Designing a minibinder against the putative monooxygenase YcnE

How can a small protein grip a surface where nonpolar patches lie among lysines and acidic side chains? This site on YcnE, a putative monooxygenase from Eubacteriales, spans helices, strands and loops. A binder has to cover its hydrophobic parts while leaving its polar groups either paired or open to water.

Target sequence, possibly a single domain of the protein: MIVILAKNYVKSNEVDKFIEYAEELVKETRKEKGCISYDLCQDLNYKNIFVFVEKYENKEAIEIHNKSEHFTTIVPKLKDLKEKESEVSKYETMYEIY

Starting design, an 85-residue helical minibinder: HQQQVQQLIQEIQRHMEERRQRRQQGQQNQQQRQQDEKQDRLDQQMLQRIQELQQQGLSDQEIMKRILQEFGGPDNDSLMRIFGF

The two are predicted to dock like this:
């Protein structure tokens, strides 16, 4: 299982629009066969900071997601709403706990 | 709204300059050097492709969509940082 944390810094006056586009992205992404989970999280203190918490079965599932119609259509719109480049980190689960 | 593709080009070029400076300072191991060389090749291919799409008269949004479709792999660090995925 691959975990991606994508931290986004949204322009303070574009937060509502960011959420609107991101909600559609989340909804469509959760329908993808190889997507285990896809959550948008807001920082508790800095309301313009968001993290996508993404879990995929494998790298092929990520490639399918990145090339999907909903991703390639929506993500460019999200880019315009951010104040700076995102911070992305990738992890692989070491083993199942429980 | 204007110059979305110009911003994308500048961001890709900035990433290439970051890697060039790392190389000059000698602050990389062999694994990092190989990964940087792969990303440099991807960045050059993206820049060339963007120019081709601009010459075809595509809109900025269409160009960005095509670049994501053609280069949106999980190992493309520049694209992941730029688009936040």
């Amino acid at each position: 299982m691959i975990v991606i944390l994508a931290k986004n810094y949204v322009k303070s006056n574009e937060v509502d629009k960011f959420i609107e586009y991101a909600e559609e992205l989340v909804k469509e992404t959760r329908k993808e066969k190889g997507c285990i989970s896809y959550d948008l999280c807001q920082d508790l203190n800095y309301k313009n900071i968001f993290v996508f918490v993404e879990k995929y079965e494998n790298k092929e599932a990520i490639e399918i997601h990145n090339k999907s119609e909903h991703f390639t259509t929506i993500v460019p719109k999200l880019k315009d709403l951010k104040e700076k480049e995102s911070e992305v980190s990738k992890y692989e689960t070491m083993y199942e706990i429980y | 709204h204007q110059q979305q593709v110009q911003q994308l080009i500048q961001e890709i070029q900035r990433h290439m300059e970051e890697r060039r400076q790392r190389r000059q300072q000698g602050q990389q191991n062999q694994q990092q050097r190989q990964q940087d060389e792969k990303q440099d090749r991807l960045d050059q291919q993206m820049l060339q492709r963007i120019q081709e799409l601009q010459q075809q008269g595509l809109s900025d949004q269409e160009i960005m969509k095509r670049i994501l479709q053609e280069f949106g792999g999980p190992d493309n660090d520049s694209l992941m940082r730029i688009f936040g995925f």

All structures and binding outcomes here are computational estimates, and none has been measured. Each trial mutates the working design, meaning the best one so far, and is compared with it. Target residues are marked as such, and all others belong to the binder.

Trial 1. Q: What does p.Gly73Tyr do in the loop after helix 3? A: Computed binding goes down sharply. Gly73 only grazes target Asn66, and the tyrosine variant cannot be placed reliably on the target. The loop may need glycine's small size or backbone freedom. Gly73 stays.

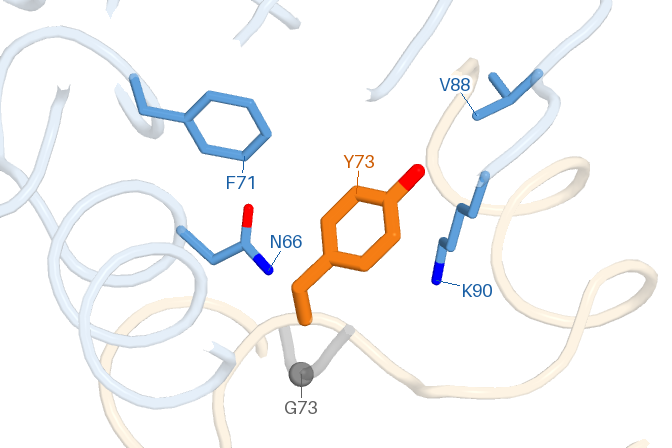
Close-up of p.Gly73Tyr with target Asn66, Phe71, Val88 and Lys90, showing the old side chain in gray, the new in orange and target residues in blue. Only one of the repeated predictions is pictured each time, with dashes for its possible hydrogen bonds; some don't hold up in repeat predictions, and the text doesn't count them.

Trial 2. Q: How does p.Gln69Ser in helix 3 fare? A: It scores about level with the working design and is not kept. Gln69 rests against target Thr72, while the shorter serine merely brushes target Asn66, Lys67 and Thr72. The glutamine's packing therefore seems to contribute little.

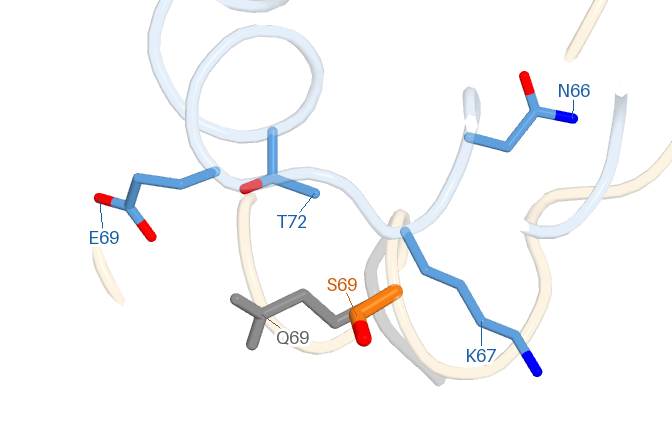
Mutation p.Gln69Ser with target Asn66, Lys67, Glu69 and Thr72.

Trial 3. Q: What follows from p.Glu11Asp in helix 1? A: Predicted binding is essentially unchanged. Both acids form a salt bridge with target Lys79, whose flexible side chain can probably accommodate a shorter partner. Glu11 stays.

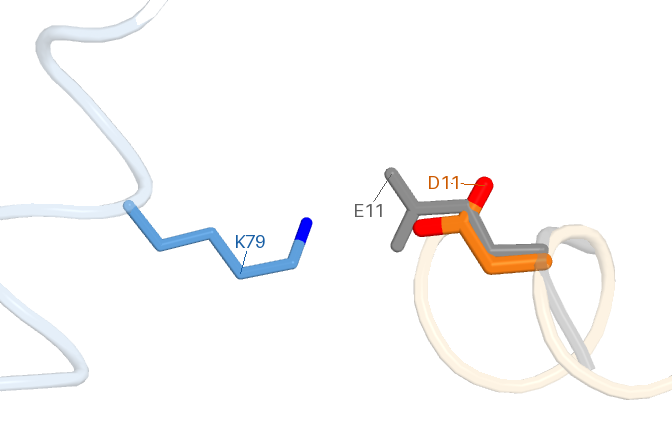
Mutation p.Glu11Asp with target Lys79.

Trial 4. Q: What is the effect of p.Leu68His in helix 3? A: The calculation strongly disfavors it. Leu68 lies against target Phe71, Thr72 and Pro76, and histidine loses the proline. Met64 also loses its packing on target Pro76 and Lys79, as does Gln4 on target Asp80. A flat, polar ring appears to suit this largely nonpolar patch poorly, and leucine is retained.

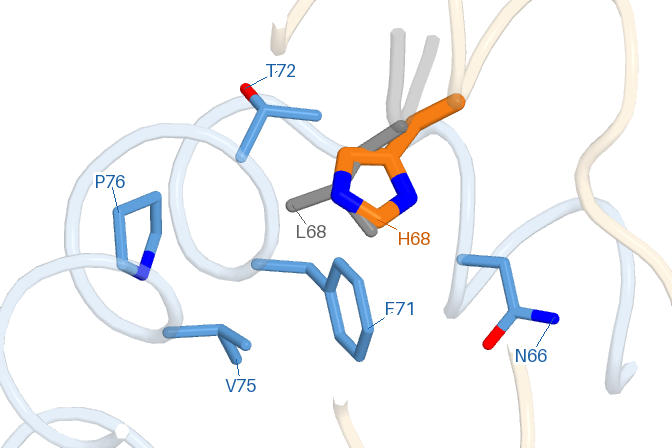
Mutation p.Leu68His with target Phe71, Thr72, Val75 and Pro76.

Trial 5. Q: How does p.Met80Leu in helix 4 compare? A: It is predicted to bind more tightly and becomes the working design. Both side chains pack against target Val88 and Lys90. The Gly84 backbone gains a hydrogen bond to target Asn8, and the backbone bond to target Asn66 passes from Gly72 to Gly73. Meanwhile, target Glu85 loses packing with Arg81 and now has the like charge of Glu11 nearby. Leucine may settle the neighboring backbone, but these mixed changes give no clear cause.

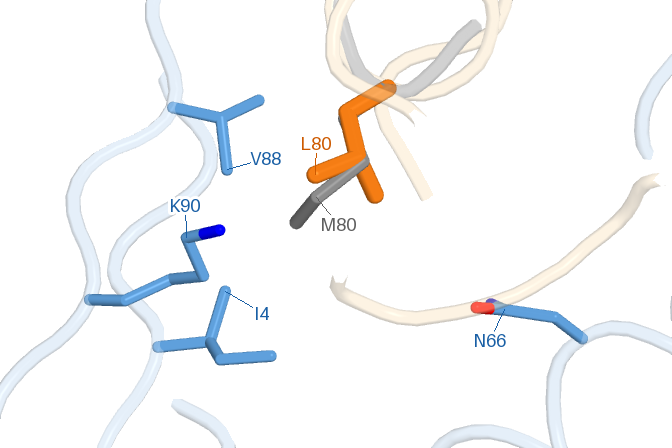
Mutation p.Met80Leu with target Ile4, Asn66, Val88 and Lys90.

Trial 6. Q: What happens with p.Lys65Leu/p.Phe83Pro, in helices 3 and 4? A: The pair scores far below the working design and is dropped. Lys65 forms a salt bridge with target Glu69 and leans on target Thr72. Phe83 lies against target Val75 and Lys79, with a backbone hydrogen bond to target Lys82. No dependable bound arrangement emerges for the variant. Proline may distort helix 4, but this trial cannot separate the two mutations.

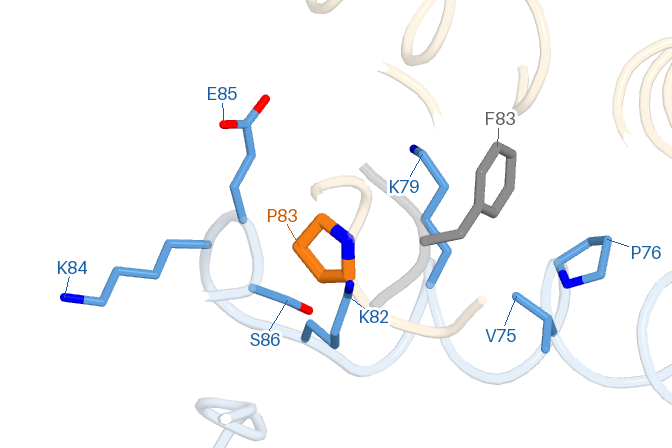
Mutation p.Phe83Pro, overlaid on the earlier design's pose, with target Val75, Pro76, Lys79 and Lys82.

Trial 7. Q: What does p.Gln7Ser/p.Lys65Val do in helices 1 and 3? A: It is predicted to weaken binding, and neither mutation is kept. Ser7 hydrogen-bonds to target Lys79, which Gln7 hardly reaches, and Arg81 regains packing on target Glu85. Val65 still meets target Thr72 but cannot form the salt bridge to target Glu69. That loss plausibly outweighs the gains, though neither mutation is tested alone.

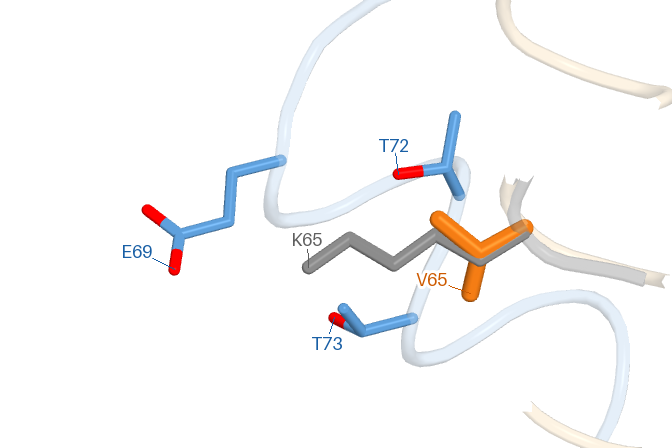
Mutation p.Lys65Val with target Glu69, Thr72 and Thr73.

Trial 8. Q: How does p.Arg81Asn/p.Phe83Gly in helix 4 fare? A: Computed binding goes down. Asn81 touches target Glu85 but lacks arginine's salt bridge to it and the backbone bond to target Ser86. Gly83 gives up the ring's packing against target Val75 and Lys79. Salt bridges from Glu11 to target Lys79 and Arg14 to target Glu85 also vanish, although Gln61 gains contacts with target Pro76 and Asp80. Either mutation could be responsible, and both are dropped.

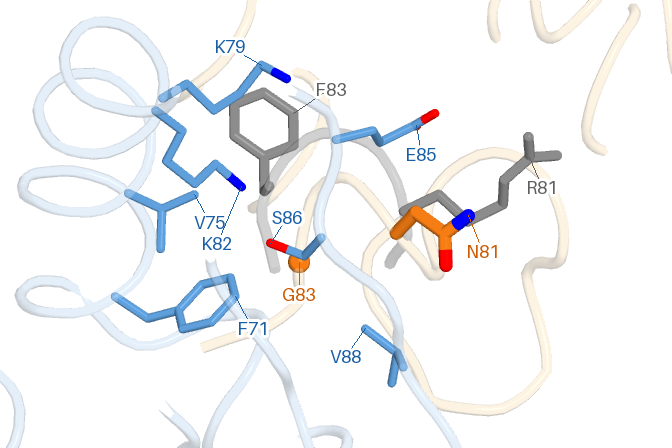
Mutations p.Arg81Asn/p.Phe83Gly with target Val75, Lys79, Glu85 and Ser86.

Trial 9. Q: What follows from p.Glu11Gln/p.Gln61Met, in helices 1 and 3? A: The calculation favors the pair, and both are carried forward. Glu11 pairs with target Lys79 but sits near the negative charge of target Glu85, whereas neutral Gln11 hydrogen-bonds to both. Met61 packs against target Pro76 and Lys77, where Gln61 has no lasting contact. Relieved repulsion and added nonpolar contact may each help, despite a few lost contacts elsewhere, but their shares are unknown.

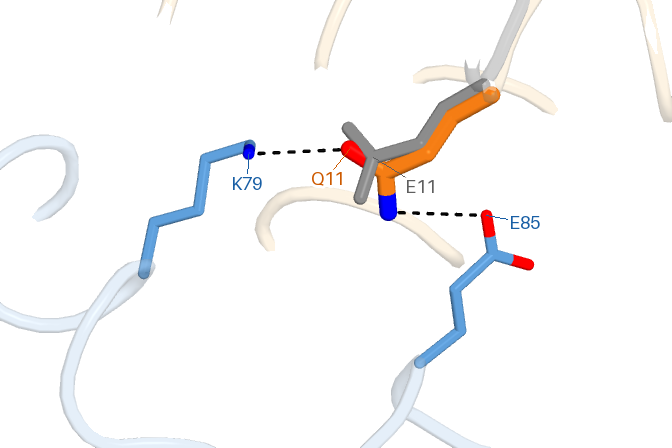
Mutation p.Glu11Gln with target Lys79 and Glu85.

Trial 10. Q: What is the effect of p.Arg14Lys in helix 1? A: Computed binding holds roughly steady. Arg14 forms a salt bridge with target Glu85, while lysine finds no consistent partner. The bridge seems to be worth little, as is common for charge pairs exposed to water. Arg14 stays.

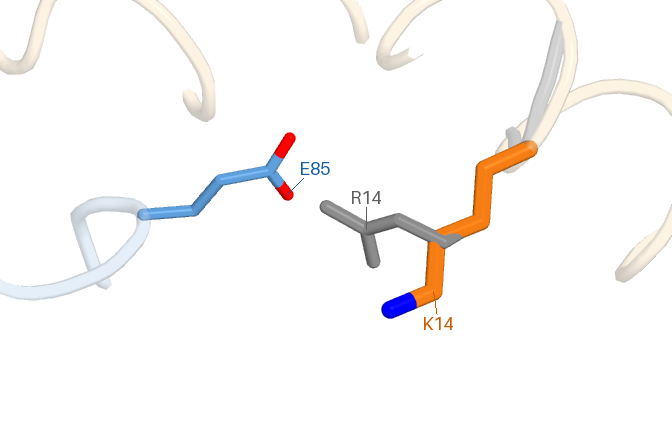
Mutation p.Arg14Lys with target Glu85.

Trial 11. Q: How does p.Gln11His in helix 1 compare? A: It scores below the working design. Histidine keeps a hydrogen bond to target Glu85 and packs against it, but loses the bond to target Lys79. Met61 also slips off target Lys77. Glutamate, aspartate and glutamine at position 11 all engage target Lys79, which suggests that this link matters. Gln11 is retained.

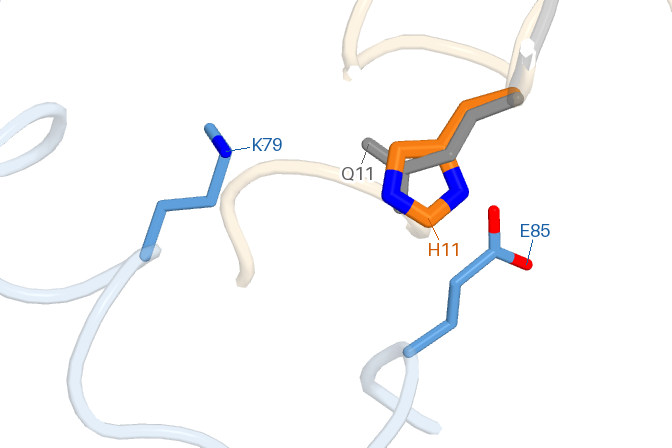
Mutation p.Gln11His with target Lys79 and Glu85.

Trial 12. Q: What does p.Asp75Glu do in the loop before helix 4? A: The variant is predicted to bind more weakly and is set aside. Asp75 forms a salt bridge with target Lys59, whereas glutamate only skims target Lys59 and Lys90. Pro74 also loses its packing on target Lys59, though Phe83 gains contacts. With the charge unchanged, the extra methylene probably puts the carboxylate out of position.

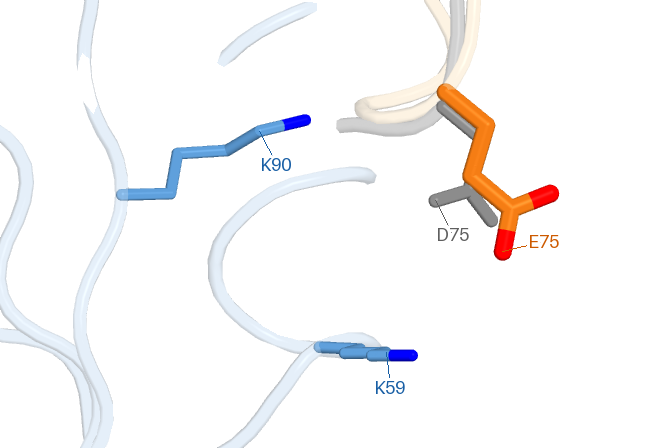
Mutation p.Asp75Glu with target Lys59 and Lys90.

Trial 13. Q: What happens with p.Phe85Ala at the binder's C-terminus? A: Computed binding goes up, and alanine joins the working design. Phe85 contacts target Asn8, Phe18, Phe52, Phe71, Val75, Leu78 and Lys82, and its backbone hydrogen-bonds to target His65. Alanine keeps only that bond and the packing on target Phe52, but adds a backbone bond to target Tyr38. A small side chain may let the chain end seat its polar atoms better, offsetting the lost packing.

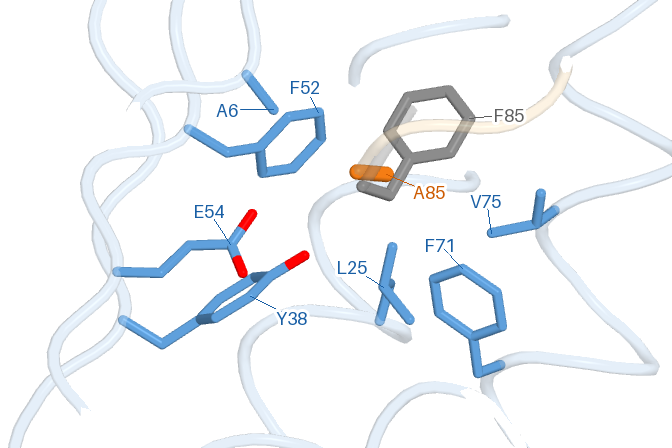
Mutation p.Phe85Ala with target Tyr38, Phe52, Phe71 and Val75.

Trial 14. Q: How does p.Ala85Tyr fare at the same position? A: It is disfavored by the calculation. Tyrosine lies against target Asn66 and Phe71, abandoning target Phe52 and the backbone bonds to target Tyr38 and His65. Gly84 loses its backbone bond to target Ser86 too. Both aromatic residues thus score below alanine, consistent with bulk displacing the terminus. Ala85 stays.

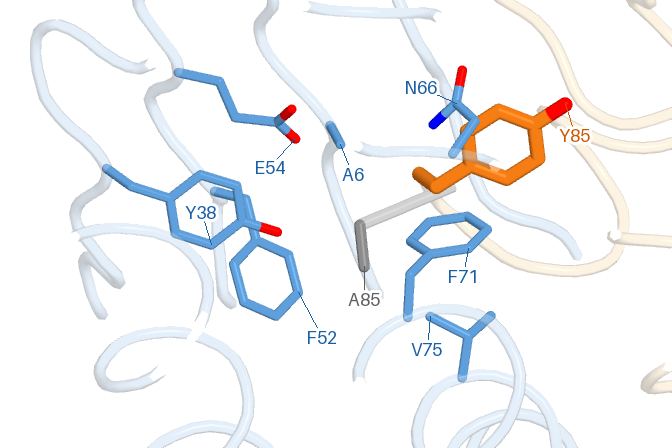
Mutation p.Ala85Tyr with target Tyr38, Phe52, Asn66 and Phe71.

Trial 15. Q: What does p.Arg81Asn in helix 4 do alone? A: Predicted binding hardly moves, and Arg81 stays. Asparagine loses the salt bridge to target Glu85, keeps the backbone pairing with target Ser86 and adds a hydrogen bond to the backbone of target Val88. This points to p.Phe83Gly as the likelier cause in trial 8, although the working design has since changed.

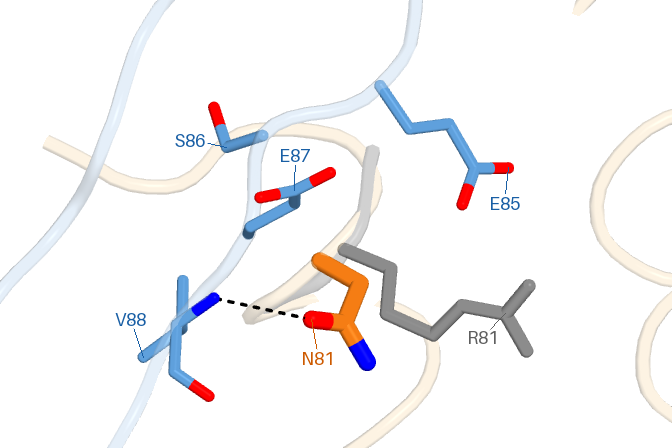
Mutation p.Arg81Asn with target Glu85, Ser86, Glu87 and Val88.

Trial 16. Q: What follows from p.Leu80Gln in helix 4? A: It scores on a par with the working design and is not adopted. Leucine's packing against target Val88 gives way to a hydrogen bond with target Lys90, and the Gly72 backbone bonds to target Asn66. Polar contacts can apparently substitute for nonpolar ones here.

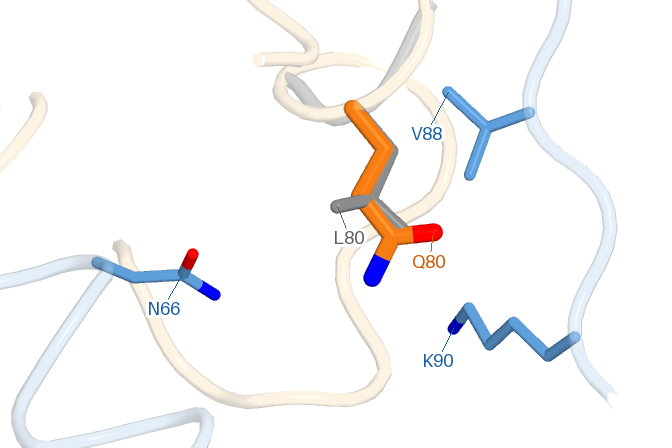
Mutation p.Leu80Gln with target Asn66, Val88 and Lys90.

Trial 17. Q: How does p.Ile82Lys in helix 4 compare? A: It is predicted to weaken binding greatly. Ile82 packs against target Lys79. Lysine loses this contact, while keeping the backbone bond to target Lys82 and adding one to target Ser86 and a salt bridge to target Glu85. Gln7 also loses its bond to target Lys79. The new polar links seemingly cannot replace nonpolar cover for that target lysine's hydrocarbon stem. Ile82 stays.

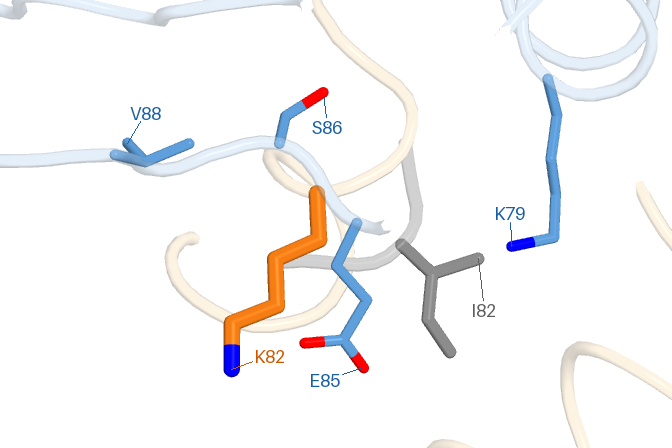
Mutation p.Ile82Lys with target Lys79, Glu85, Ser86 and Val88.

Trial 18. Q: What does p.Phe83Pro in helix 4 do alone? A: Computed binding goes down steeply, and Phe83 is retained. Its ring covers target Val75, Pro76 and Lys79, while the proline variant has no reliable placement. Proline removes the aromatic ring and a backbone NH and restricts the chain, any of which may matter. This mutation could by itself account for trial 6.

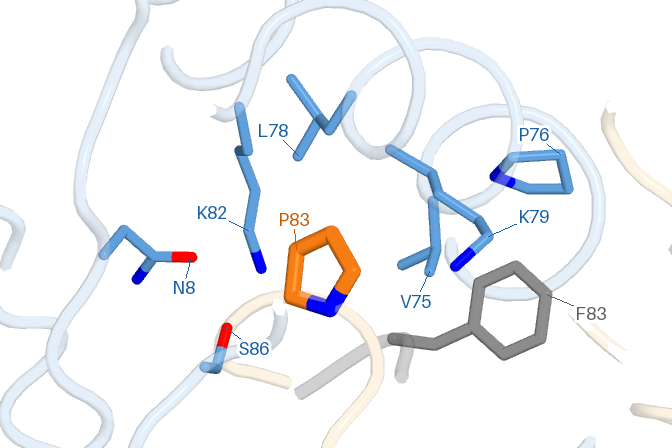
Mutation p.Phe83Pro with target Val75, Pro76, Leu78 and Lys79.

Trial 19. Q: What is the effect of p.Ile82Tyr in helix 4? A: It scores far below the working design and is dropped. Tyrosine still meets target Lys79, but the backbone bond to target Lys82 disappears. Gln11 loses its bond to target Lys79, and His15 its packing on target Glu85. Taken with trial 17, this suggests that isoleucine's compact, branched shape helps helices 1 and 4 fit the target together.

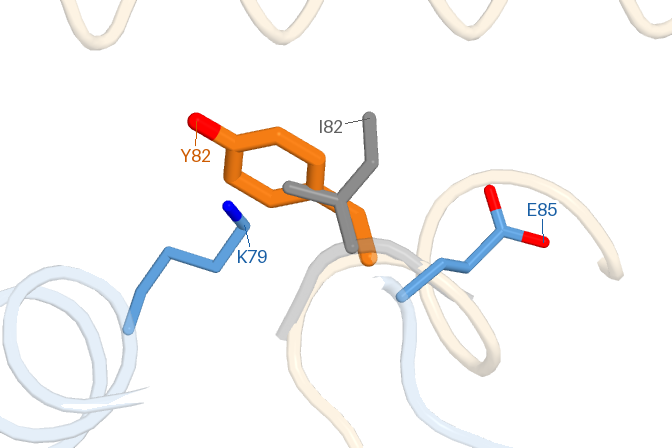
Mutation p.Ile82Tyr with target Lys79 and Glu85.

The best design overall comes from trial 13 and carries p.Glu11Gln/p.Gln61Met/p.Met80Leu/p.Phe85Ala. It scores far above the starting design, and its interface is predicted with confidence.

Final sequence: HQQQVQQLIQQIQRHMEERRQRRQQGQQNQQQRQQDEKQDRLDQQMLQRIQELQQQGLSDMEIMKRILQEFGGPDNDSLLRIFGA

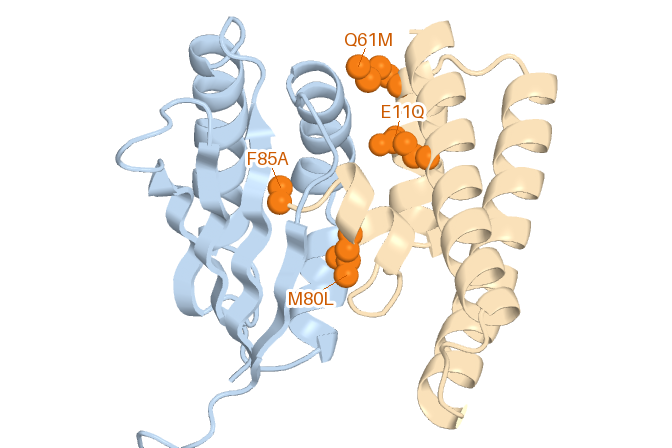
The whole final complex, with the target pale blue, the binder pale orange and side chains that differ from the start as orange spheres.

What does this target want from a binder? The predictions favor well-fitted nonpolar side chains along the target helix from Phe71 to Lys79, supplied by the binder's Leu68, Ile82 and Phe83. Met61 extends that cover and is favored together with Gln11, a neutral amide that links target Lys79 and Glu85. The predictions also favor glycine at 73, a short acid at 75 facing target Lys59, and a small residue at 85 whose backbone can reach target Tyr38 and His65. A positive charge at 65, facing target Glu69, may help, though it is never tested alone.

Positions 14, 69 and 81 tolerate the single substitutions tried, and at 80 leucine scores above methionine, with glutamine about level with leucine. The changes the predictions most strongly disfavor are histidine at 68, tyrosine at 73, lysine or tyrosine at 82 and proline at 83. They also argue against histidine at 11, glutamate at 75 and an aromatic ring at 85, even one that touches more of the target.